# Fitting a minibinder to an acidic surface

How does a small helical protein grip a surface crowded with carboxylates? Acidic side chains invite salt bridges, but they are costly to pull out of water. On this target, a Knr4/Smi1-like domain-containing protein from Streptomycetaceae, they also share the site with arginines, aromatic rings and exposed backbone, each with different chemical needs.

Target sequence: MSIQRLEGAVSDLRQHRRAQPRGINWELVSQLLGTTLPSDYTELIDWYPDLIISDFIAITRPGPGREERFVDSQREELEDLRGFRDEGWTGGHEVFPTPGGLLRWGGSDEGDGFYWRTAGGTPDEWTVVVGSRNGHWADLHCGLTEYLARLLSGQAEPHGLPANIEEGGGTVDYEMDDDNR

Starting 67-residue minibinder: SRYEDKFNLAKLRQKLVMYYRRVKTEDDLIDFVAEMIDLGDNAGLSEKSAQKFYDELFGFADDFLSR

Predicted starting complex, target first:
Amino acid sequence: MSIQRLEGAVSDLRQHRRAQPRGINWELVSQLLGTTLPSDYTELIDWYPDLIISDFIAITRPGPGREERFVDSQREELEDLRGFRDEGWTGGHEVFPTPGGLLRWGGSDEGDGFYWRTAGGTPDEWTVVVGSRNGHWADLHCGLTEYLARLLSGQAEPHGLPANIEEGGGTVDYEMDDDNR
Amino acid sequence: SRYEDKFNLAKLRQKLVMYYRRVKTEDDLIDFVAEMIDLGDNAGLSEKSAQKFYDELFGFADDFLSR
């Protein structure tokens, strides 16, 4: 999945493209996490500032030199997800690294979770799953950048988010950061 | 930053909603509130986001106690 769909949906995205990538050690992330990540996600994280989608959704990422901290945080979240799964609160989804299990990439102001369903031969085949705070779970059957493009253009099917978020036309805000966070 | 603050709040609010489902007794509520306060104190939230989180937490506690 390429980032081109998102660039088409967000007219000012290209002008915010970084001159240099963030310098994240993705090989270390992959080694520690036990998987590589989708190439559209790593391109988005490397080459663009942090995005805030519709003043609602944020996307998690490693910081350069803090890859272990990111993976530790992911492990804590996976443990929480396993607890939710054991209670029946993950819409029947398994939890990474179980095949096809959920791995979180984002969250919303109201506590919706945004995940990949980690199914397929490579991470580029993973699909977005949204778990709303109201317990609605939906697989959007597309990658992360395609999902965001559909959401921002009003082309995502209903999946449990507020109507004003799903109807499209939301803004994207940018956090320009030198990664000293 | 606004980005980190927003994501940190999002994670906590998800935990708040999910873990409240386990609260069945007043002893559960005490443990729940104590745990959520500890998580909120350590999440690096802005003052505004912390206020949102505390308001919702104590709203859940009030809801439980009014039964």

All structures and binding outcomes here are computational predictions, and none has been measured. The starting binder meets the target mainly through its first helix. Each trial makes one or more replacements in the template, meaning the best design so far. Replaced residues always belong to the binder, and their contact partners to the target.

## 1. Tyr3Glu/Lys6Tyr/Gln14Leu/Phe60Trp

Binder Tyr3 lies against target strands around Asp50 and Ile52, while Lys6 forms salt bridges with Asp55 and Asp109. Gln14 hydrogen-bonds to Arg104 and Tyr115, and Phe60 grazes Arg133. How does binding fare when all four change?

Predicted binding is impaired, and the template stays. The binder shifts, Glu3 sits near the like-charged Asp50, Tyr6 packs without salt bridges, and Leu14 trades hydrogen bonds for Leu81 and Phe84. Trp60 finds no lasting partner. The lost polar pairings probably outweigh the new packing.

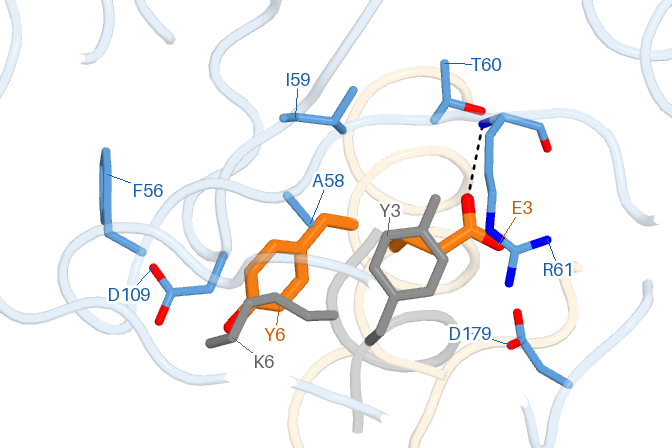
Lys6Tyr and Tyr3Glu, with old side chains gray, new ones orange and target residues, including Phe56, Arg61 and Asp109, blue. Only one of the repeated predictions is pictured each time, with dashes for its possible hydrogen bonds; the text follows the consensus of the predictions, so the two can differ.

## 2. Phe7Ile/Lys11Tyr/Arg13Lys/Tyr19Met

Phe7 covers the target around Ala58 and Thr60, Lys11 pairs with Glu77, Arg13 meets Asp109 and Glu110, and Tyr19 rests on Phe84. What do these replacements do to affinity?

They are predicted to reduce it and are dropped. The binder docks differently, with Ile7 at Phe84, Tyr11 at Asp109, Lys13 at Asp80 and Met19 free. Such a rearrangement prevents blaming any one change.

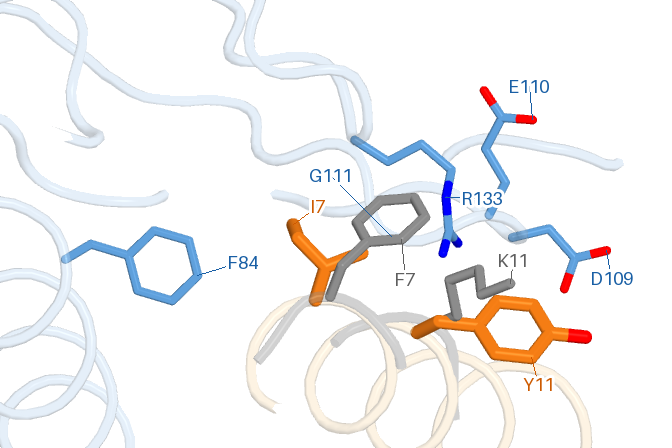
Phe7Ile and Lys11Tyr near target Phe84, Asp109 and Arg133, with the old binder overlaid on the new pose.

## 3. Lys15Phe/Tyr19Phe/Arg21Gln/Glu56Phe

Lys15 and Glu56 form salt bridges with target Asp80 and Arg133, respectively. Tyr19 touches Phe84, and Arg21 touches Trp89. Does this set damage the interface?

Yes, modelled binding suffers badly, so the template stands. Phe19 and Gln21 keep their aromatic partners, but Phe15 and Phe56 now lie against acidic Asp80 and Glu110. Both bridges vanish, as do two made by binder Arg2 and Lys6, a plausible cause of the drop.

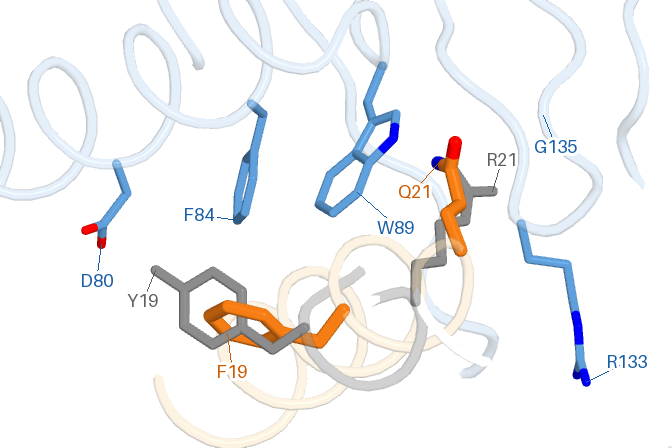
Arg21Gln and Tyr19Phe near target Asp80, Phe84 and Trp89.

## 4. Ala10Leu/Lys15Asn/Tyr19Ile

Ala10 nestles against target Gly107 and Ser108, Lys15 pairs with Asp80, and Tyr19 leans on Phe84. Would replacing them make a poorer binder?

Yes, a far poorer one is predicted, and it is discarded. The variant cannot be placed reliably, so contacts offer no explanation. Crowding by the larger Leu10 is one possibility.

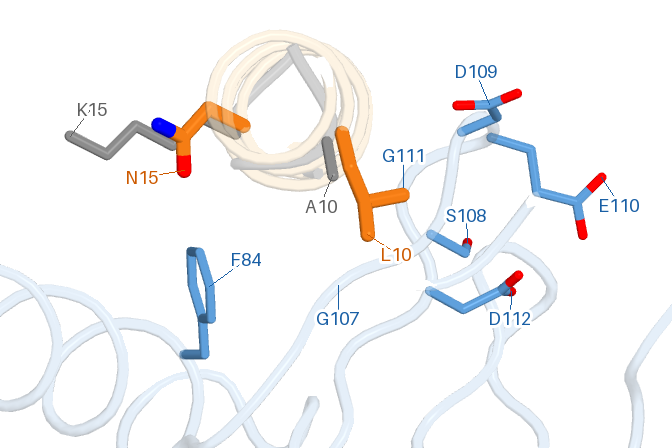
Ala10Leu and Lys15Asn overlaid on the earlier pose, near target Phe84, Gly107 and Ser108.

## 5. Tyr3Glu/Gln14Asn/Gly40Ala/Gly44Asn

Tyr3 spans the target's strands, Gln14 bonds to Arg104 and Tyr115, and neither glycine has a regular partner. Is it true that these replacements boost affinity?

No, computed affinity falls sharply, and the template stays. Asn14 still bonds to Arg104, but Glu3 loses Ala58 and Ile59 and lies close to Asp50. Putting an acid among acids is a likely cost, though the glycine replacements could also affect the binder's fold.

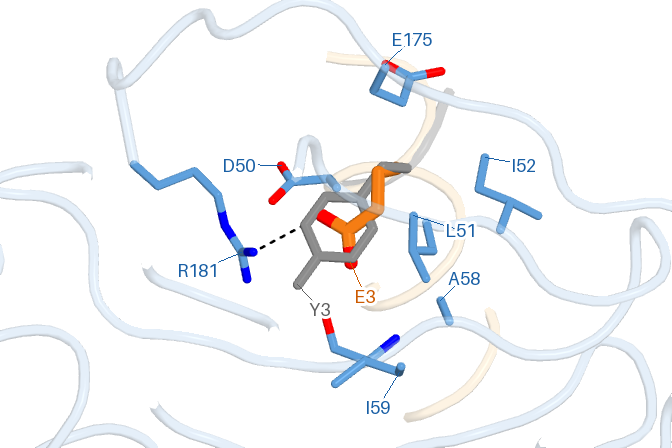
Tyr3Glu near target Asp50, Ile52 and Glu175.

## 6. Met18Phe

Met18 sits against target Phe84 and Trp89. Would binding suffer with phenylalanine here?

No, predicted binding improves, and this becomes the template. Phe18 keeps both partners and also reaches Trp137, suggesting that its broad ring fills this aromatic patch more fully.

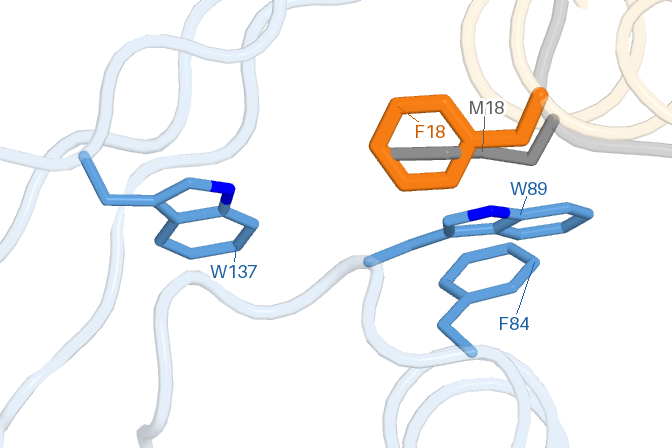
Met18Phe among target Phe84, Trp89 and Trp137.

## 7. Arg13Met/Gln14Asn/Arg21Gln

Arg13 hydrogen-bonds to the backbone of target Asp109 and lies near Arg133. Gln14 bonds to Arg104 and Tyr115, and Arg21 rests on Trp89. How does binding respond?

It improves in the model, and all three replacements carry forward. Met13 lies along Asp109 and Glu110, Asn14 bonds to the Gly111 backbone, and Gln21 stays on Trp89. Relief of repulsion from Arg133 may contribute, but this trial cannot separate the effects.

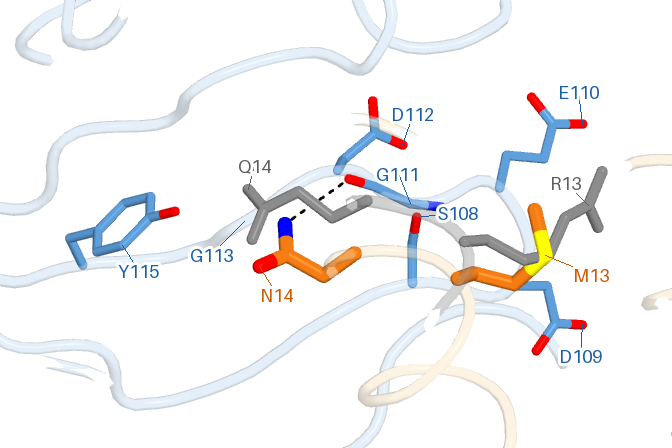
Gln14Asn and Arg13Met near target Asp109, Glu110 and Gly111.

## 8. Lys11Arg

Lys11 hydrogen-bonds to target Ser73 and pairs with Glu77. What does arginine do to affinity?

It leaves predicted affinity about level, so lysine stays. Arg11 loses the Ser73 bond but keeps the salt bridge, and either positive side chain seems to serve.

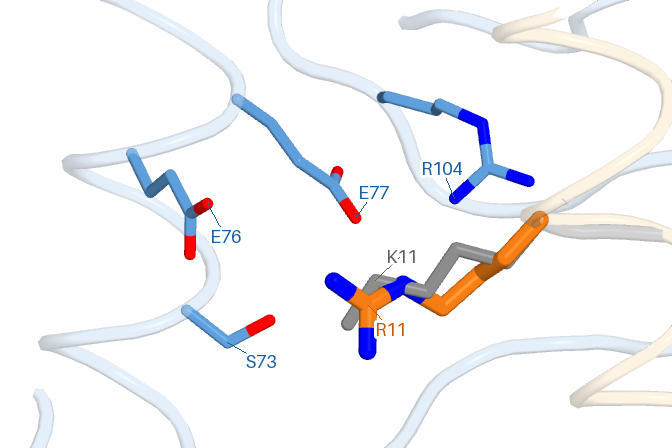
Lys11Arg near target Ser73, Glu77 and Arg104.

## 9. Met13Arg

Met13 lies against target Asp109 and Glu110. Does restoring arginine damage the interface?

Yes, binding is expected to suffer greatly, and methionine stays. Arg13 regains its bond to the Asp109 backbone but again approaches Arg133, while binder Lys6, Val17 and Phe18 each lose some packing. This lone reversal supports a real role for Met13 in trial 7. Despite the two neighbouring acids, a neutral chain apparently fits better, probably because it avoids that like charge.

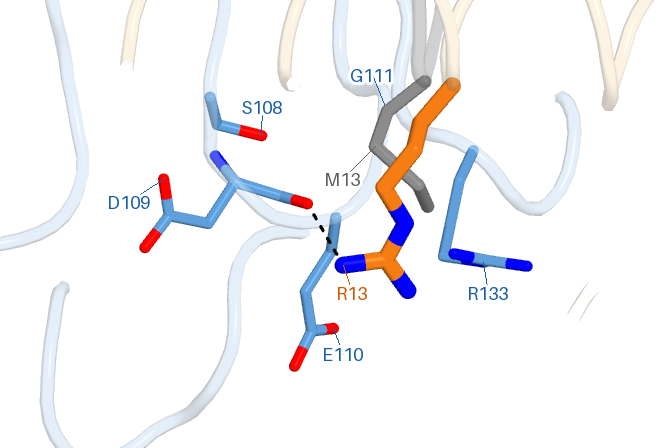
Met13Arg near target Asp109, Glu110 and Arg133.

## 10. Arg2Met/Glu4Lys/Arg22Lys

Arg2 bridges to target Asp55 and Asp173, Glu4 brushes Asn180, and Arg22 pairs with Glu87. Would this variant be a poorer binder?

No, it is predicted to be about as good, and the template is retained. Met2 touches Ile52 and bonds through its backbone to Glu175, Lys4 is unengaged, and Lys22 meets Phe84 and Trp89. These contacts may offset the lost bridges.

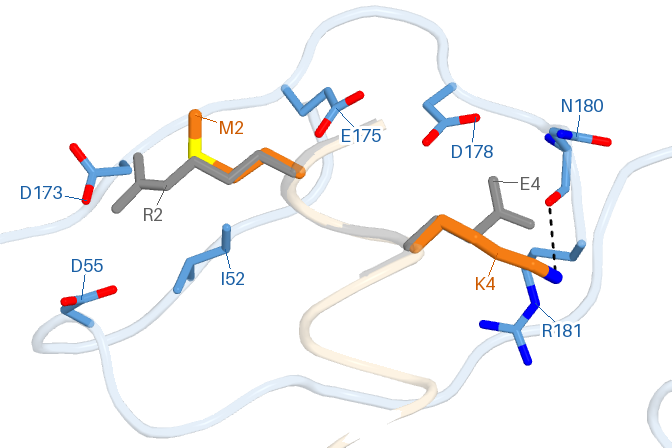
Arg2Met and Glu4Lys near target Ile52, Glu175 and Asn180.

## 11. Phe7Leu/Phe18Met/Tyr20Arg/Gly59Asp

Phe7 now touches target Thr60, and Phe18 meets Leu81, Phe84 and Trp137. Tyr20 and Gly59 make no consistent contact. Would these replacements boost affinity?

Yes, computed affinity rises, giving a new template. Leu7 reaches Ala58 as well as Thr60, but Met18 keeps only Phe84, Arg20 approaches the like-charged Arg133, and Asp59 has no stable partner. The contacts do not explain the gain, and the result does not show that methionine itself beats phenylalanine at position 18.

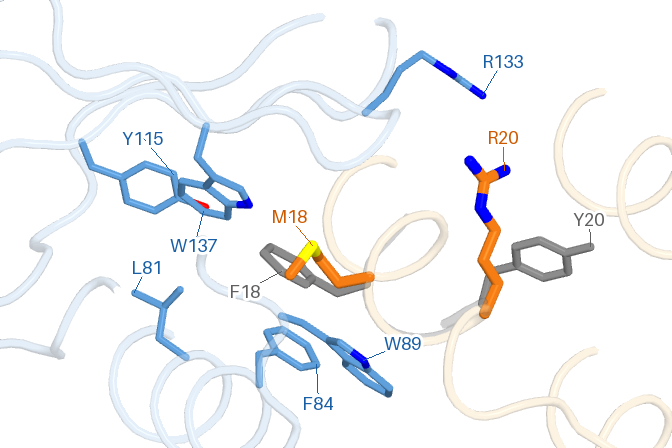
Phe18Met and Tyr20Arg near target Phe84, Arg133 and Trp137.

## 12. Ser1Glu/Asn14Arg/Met18Tyr/Glu56Gln

Ser1 touches target Glu175, Asn14 bonds to Gly111, Met18 rests on Phe84, and Glu56 pairs with Arg133. How does this combination fare?

Modelled binding weakens, and it is set aside. Arg14 adds hydrogen bonds and Tyr18 reaches Trp137, but Glu1 approaches Asp178 and Gln56 loses the bridge. Poorer charge matching may outweigh the additions.

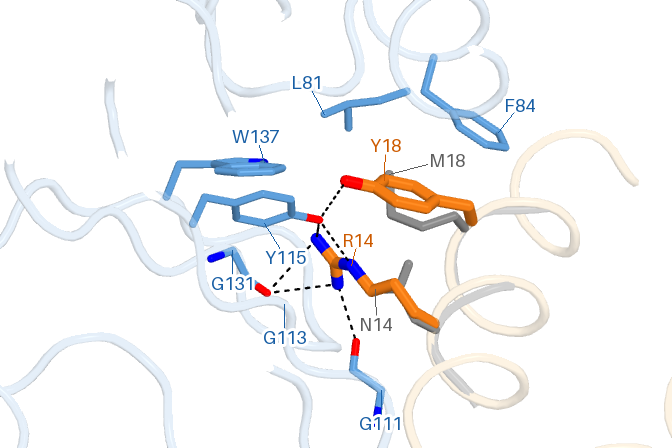
Asn14Arg and Met18Tyr near target Gly111, Tyr115 and Trp137.

## 13. Arg2Glu/Leu7Ala/Lys11Glu/Glu56Asn

Arg2 pairs with target Asp55 and Asp173, Leu7 covers Ala58 and Thr60, Lys11 bonds to Ser73, and Glu56 pairs with Arg133. What happens to affinity?

The prediction hardly moves, and the template stays. Glu2 and Glu11 face acids, and Ala7 only skims Ala58. Hydrogen bonds from Asn56 to Arg133 and from the Glu2 backbone to Glu175 may compensate, though the contacts leave this tolerance largely unexplained.

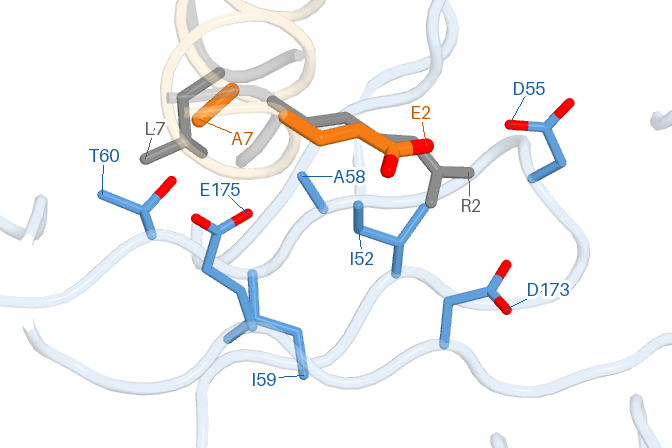
Arg2Glu and Leu7Ala near target Asp55, Ala58 and Glu175.

## 14. Lys6Val/Lys11Arg/Asn14Asp/Met18Ile

Lys6 bridges target Asp55 and Asp109, Lys11 bonds to Ser73, Asn14 bonds to the Gly111 backbone, and Met18 touches Phe84. Do these replacements harm the interface?

Yes, predicted binding declines, and none is kept. Arg11 pairs with Glu77 and Ile18 retains Phe84, but Val6 reaches only Ala58 and Asp14 loses its hydrogen bond. Those two polar losses are the likeliest causes.

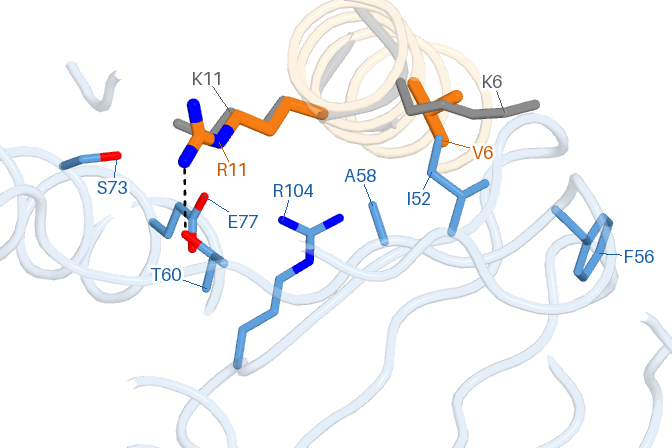
Lys6Val and Lys11Arg near target Ala58, Thr60 and Glu77.

## 15. Leu7Phe/Ala10Leu/Asn14Asp

Leu7 meets target Ala58 and Thr60, Ala10 sits on Gly107 and Ser108, and Asn14 bonds to Gly111. Would the binder become poorer?

Yes, much poorer in the model, so the template holds. Phe7 keeps only Thr60, Leu10 trades Ser108 for Ala58, and Asp14 makes only glancing contacts. Both Leu10 variants have fared badly, hinting at limited room there. Also, charged aspartate cannot donate a hydrogen bond from its side chain as asparagine can.

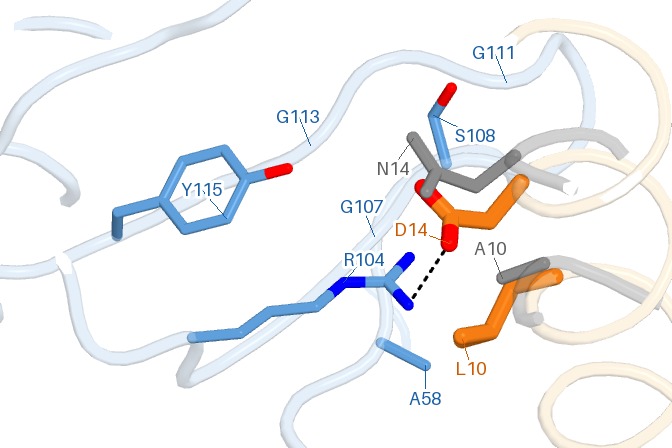
Ala10Leu and Asn14Asp near target Gly107, Ser108 and Gly111.

## 16. Glu4Tyr/Lys11Ala/Arg22Ile

Glu4 grazes target Arg181, Lys11 bonds to Ser73, and Arg22 lies on Trp89. Would these replacements raise affinity?

No, expected affinity goes down, and they are dropped. Tyr4 bonds to Arg61 and Ile22 keeps Trp89, while Ala11 loses Ser73. The contacts reveal no clear cause.

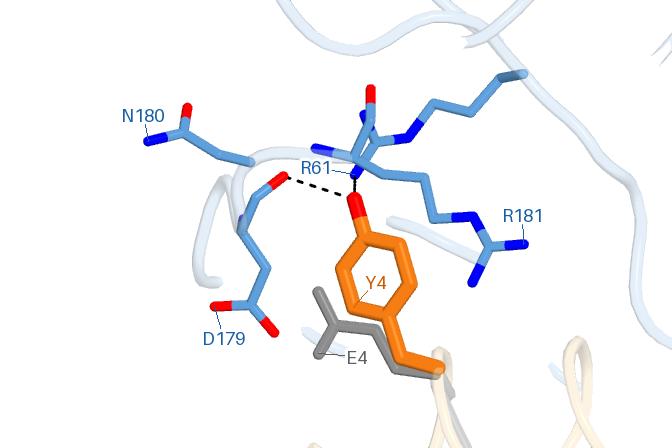
Glu4Tyr near target Arg61 and Arg181.

## 17. Lys6Arg/Leu7Met/Asn14Lys/Gln21Tyr

Lys6 links target Asp55 and Asp109, Leu7 covers Ala58 and Thr60, Asn14 bonds to Gly111, and Gln21 touches Trp89. Would binding suffer?

Yes, it is predicted to, leaving the template unchanged. Met7 and Tyr21 preserve their packing, but Arg6 bridges only to Asp55 and Lys14 loses the backbone bond. Geometry may matter at position 6 as well as charge.

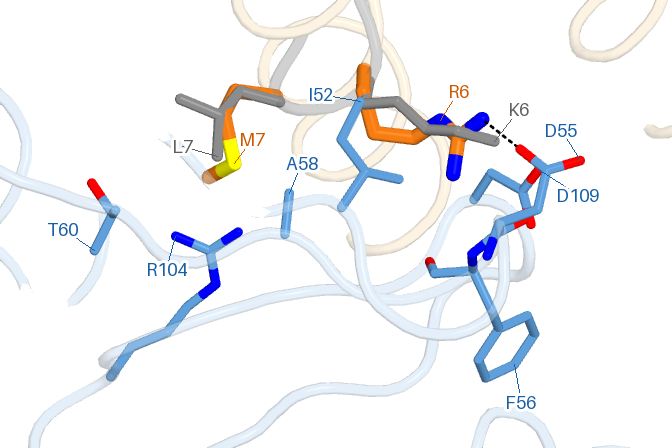
Lys6Arg and Leu7Met near target Asp55, Ala58 and Asp109.

## 18. Arg2Tyr/Leu9Ala/Asn14Met/Arg22Phe

Arg2 pairs with target Asp55 and Asp173, Leu9 touches Asp109, Asn14 bonds to Gly111, and Arg22 rests on Trp89. What is the effect on binding?

Computed binding is essentially unchanged, and the template stays. Ala9 loses contact, but Tyr2 hydrogen-bonds to Asp55, Met14 lies against Arg104 and Gly111, and Phe22 meets Phe84, Glu87 and Trp89. New packing plausibly balances the lost polar interactions.

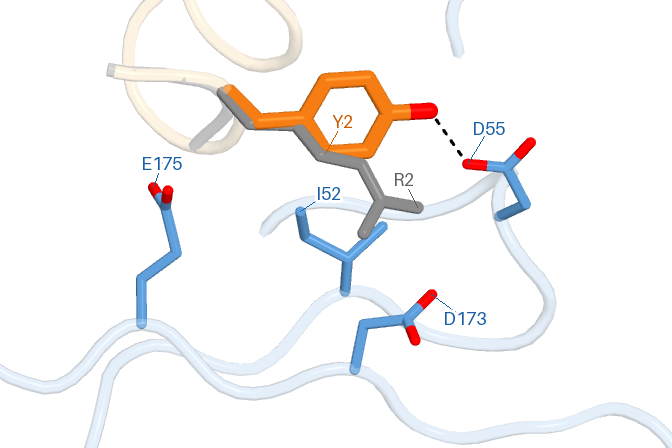
Arg2Tyr near target Ile52, Asp55 and Asp173.

## What this target wants

The best design comes from trial 11 and is predicted to bind far better than the start. It carries Phe7Leu/Arg13Met/Gln14Asn/Tyr20Arg/Arg21Gln/Gly59Asp.

Final sequence: SRYEDKLNLAKLMNKLVMYRQRVKTEDDLIDFVAEMIDLGDNAGLSEKSAQKFYDELFDFADDFLSR

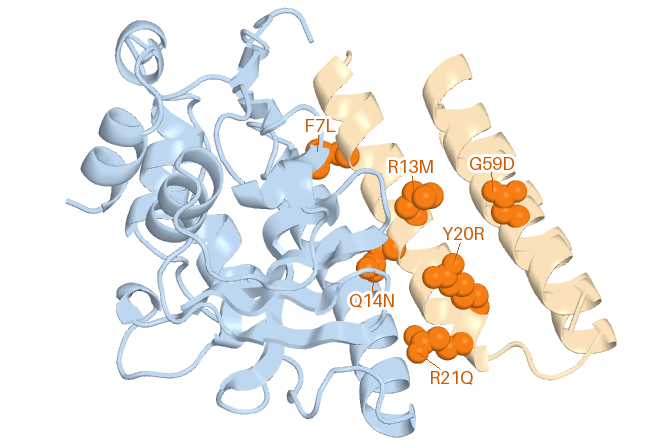
The final complex, with the target pale blue, the binder pale orange and side chains that differ from the start as orange spheres.

The predictions favor a first helix with Tyr3 against the target's strands, Lys6 between target Asp55 and Asp109, and a small Ala10 over Gly107 and Ser108. They disfavor glutamate at binder position 3, leucine at 10 and losing either Lys6 bridge, although all that evidence comes from combined replacements. The clearest isolated preference is for methionine over arginine at position 13, beside target Arg133.

At binder position 14, asparagine bonds to the target backbone and methionine appears tolerable, whereas every variant with a charge there fares worse. Position 18 suits a hydrophobic side chain against target Phe84: phenylalanine wins the direct comparison, though the best design has methionine. Binder Lys15 and Tyr19, facing target Asp80 and Phe84, look worth keeping, while positions 2, 7, 11 and 22 allow more variety. Across this acidic site, the predictions favor matching each side chain to its immediate neighbours over simply adding positive charge.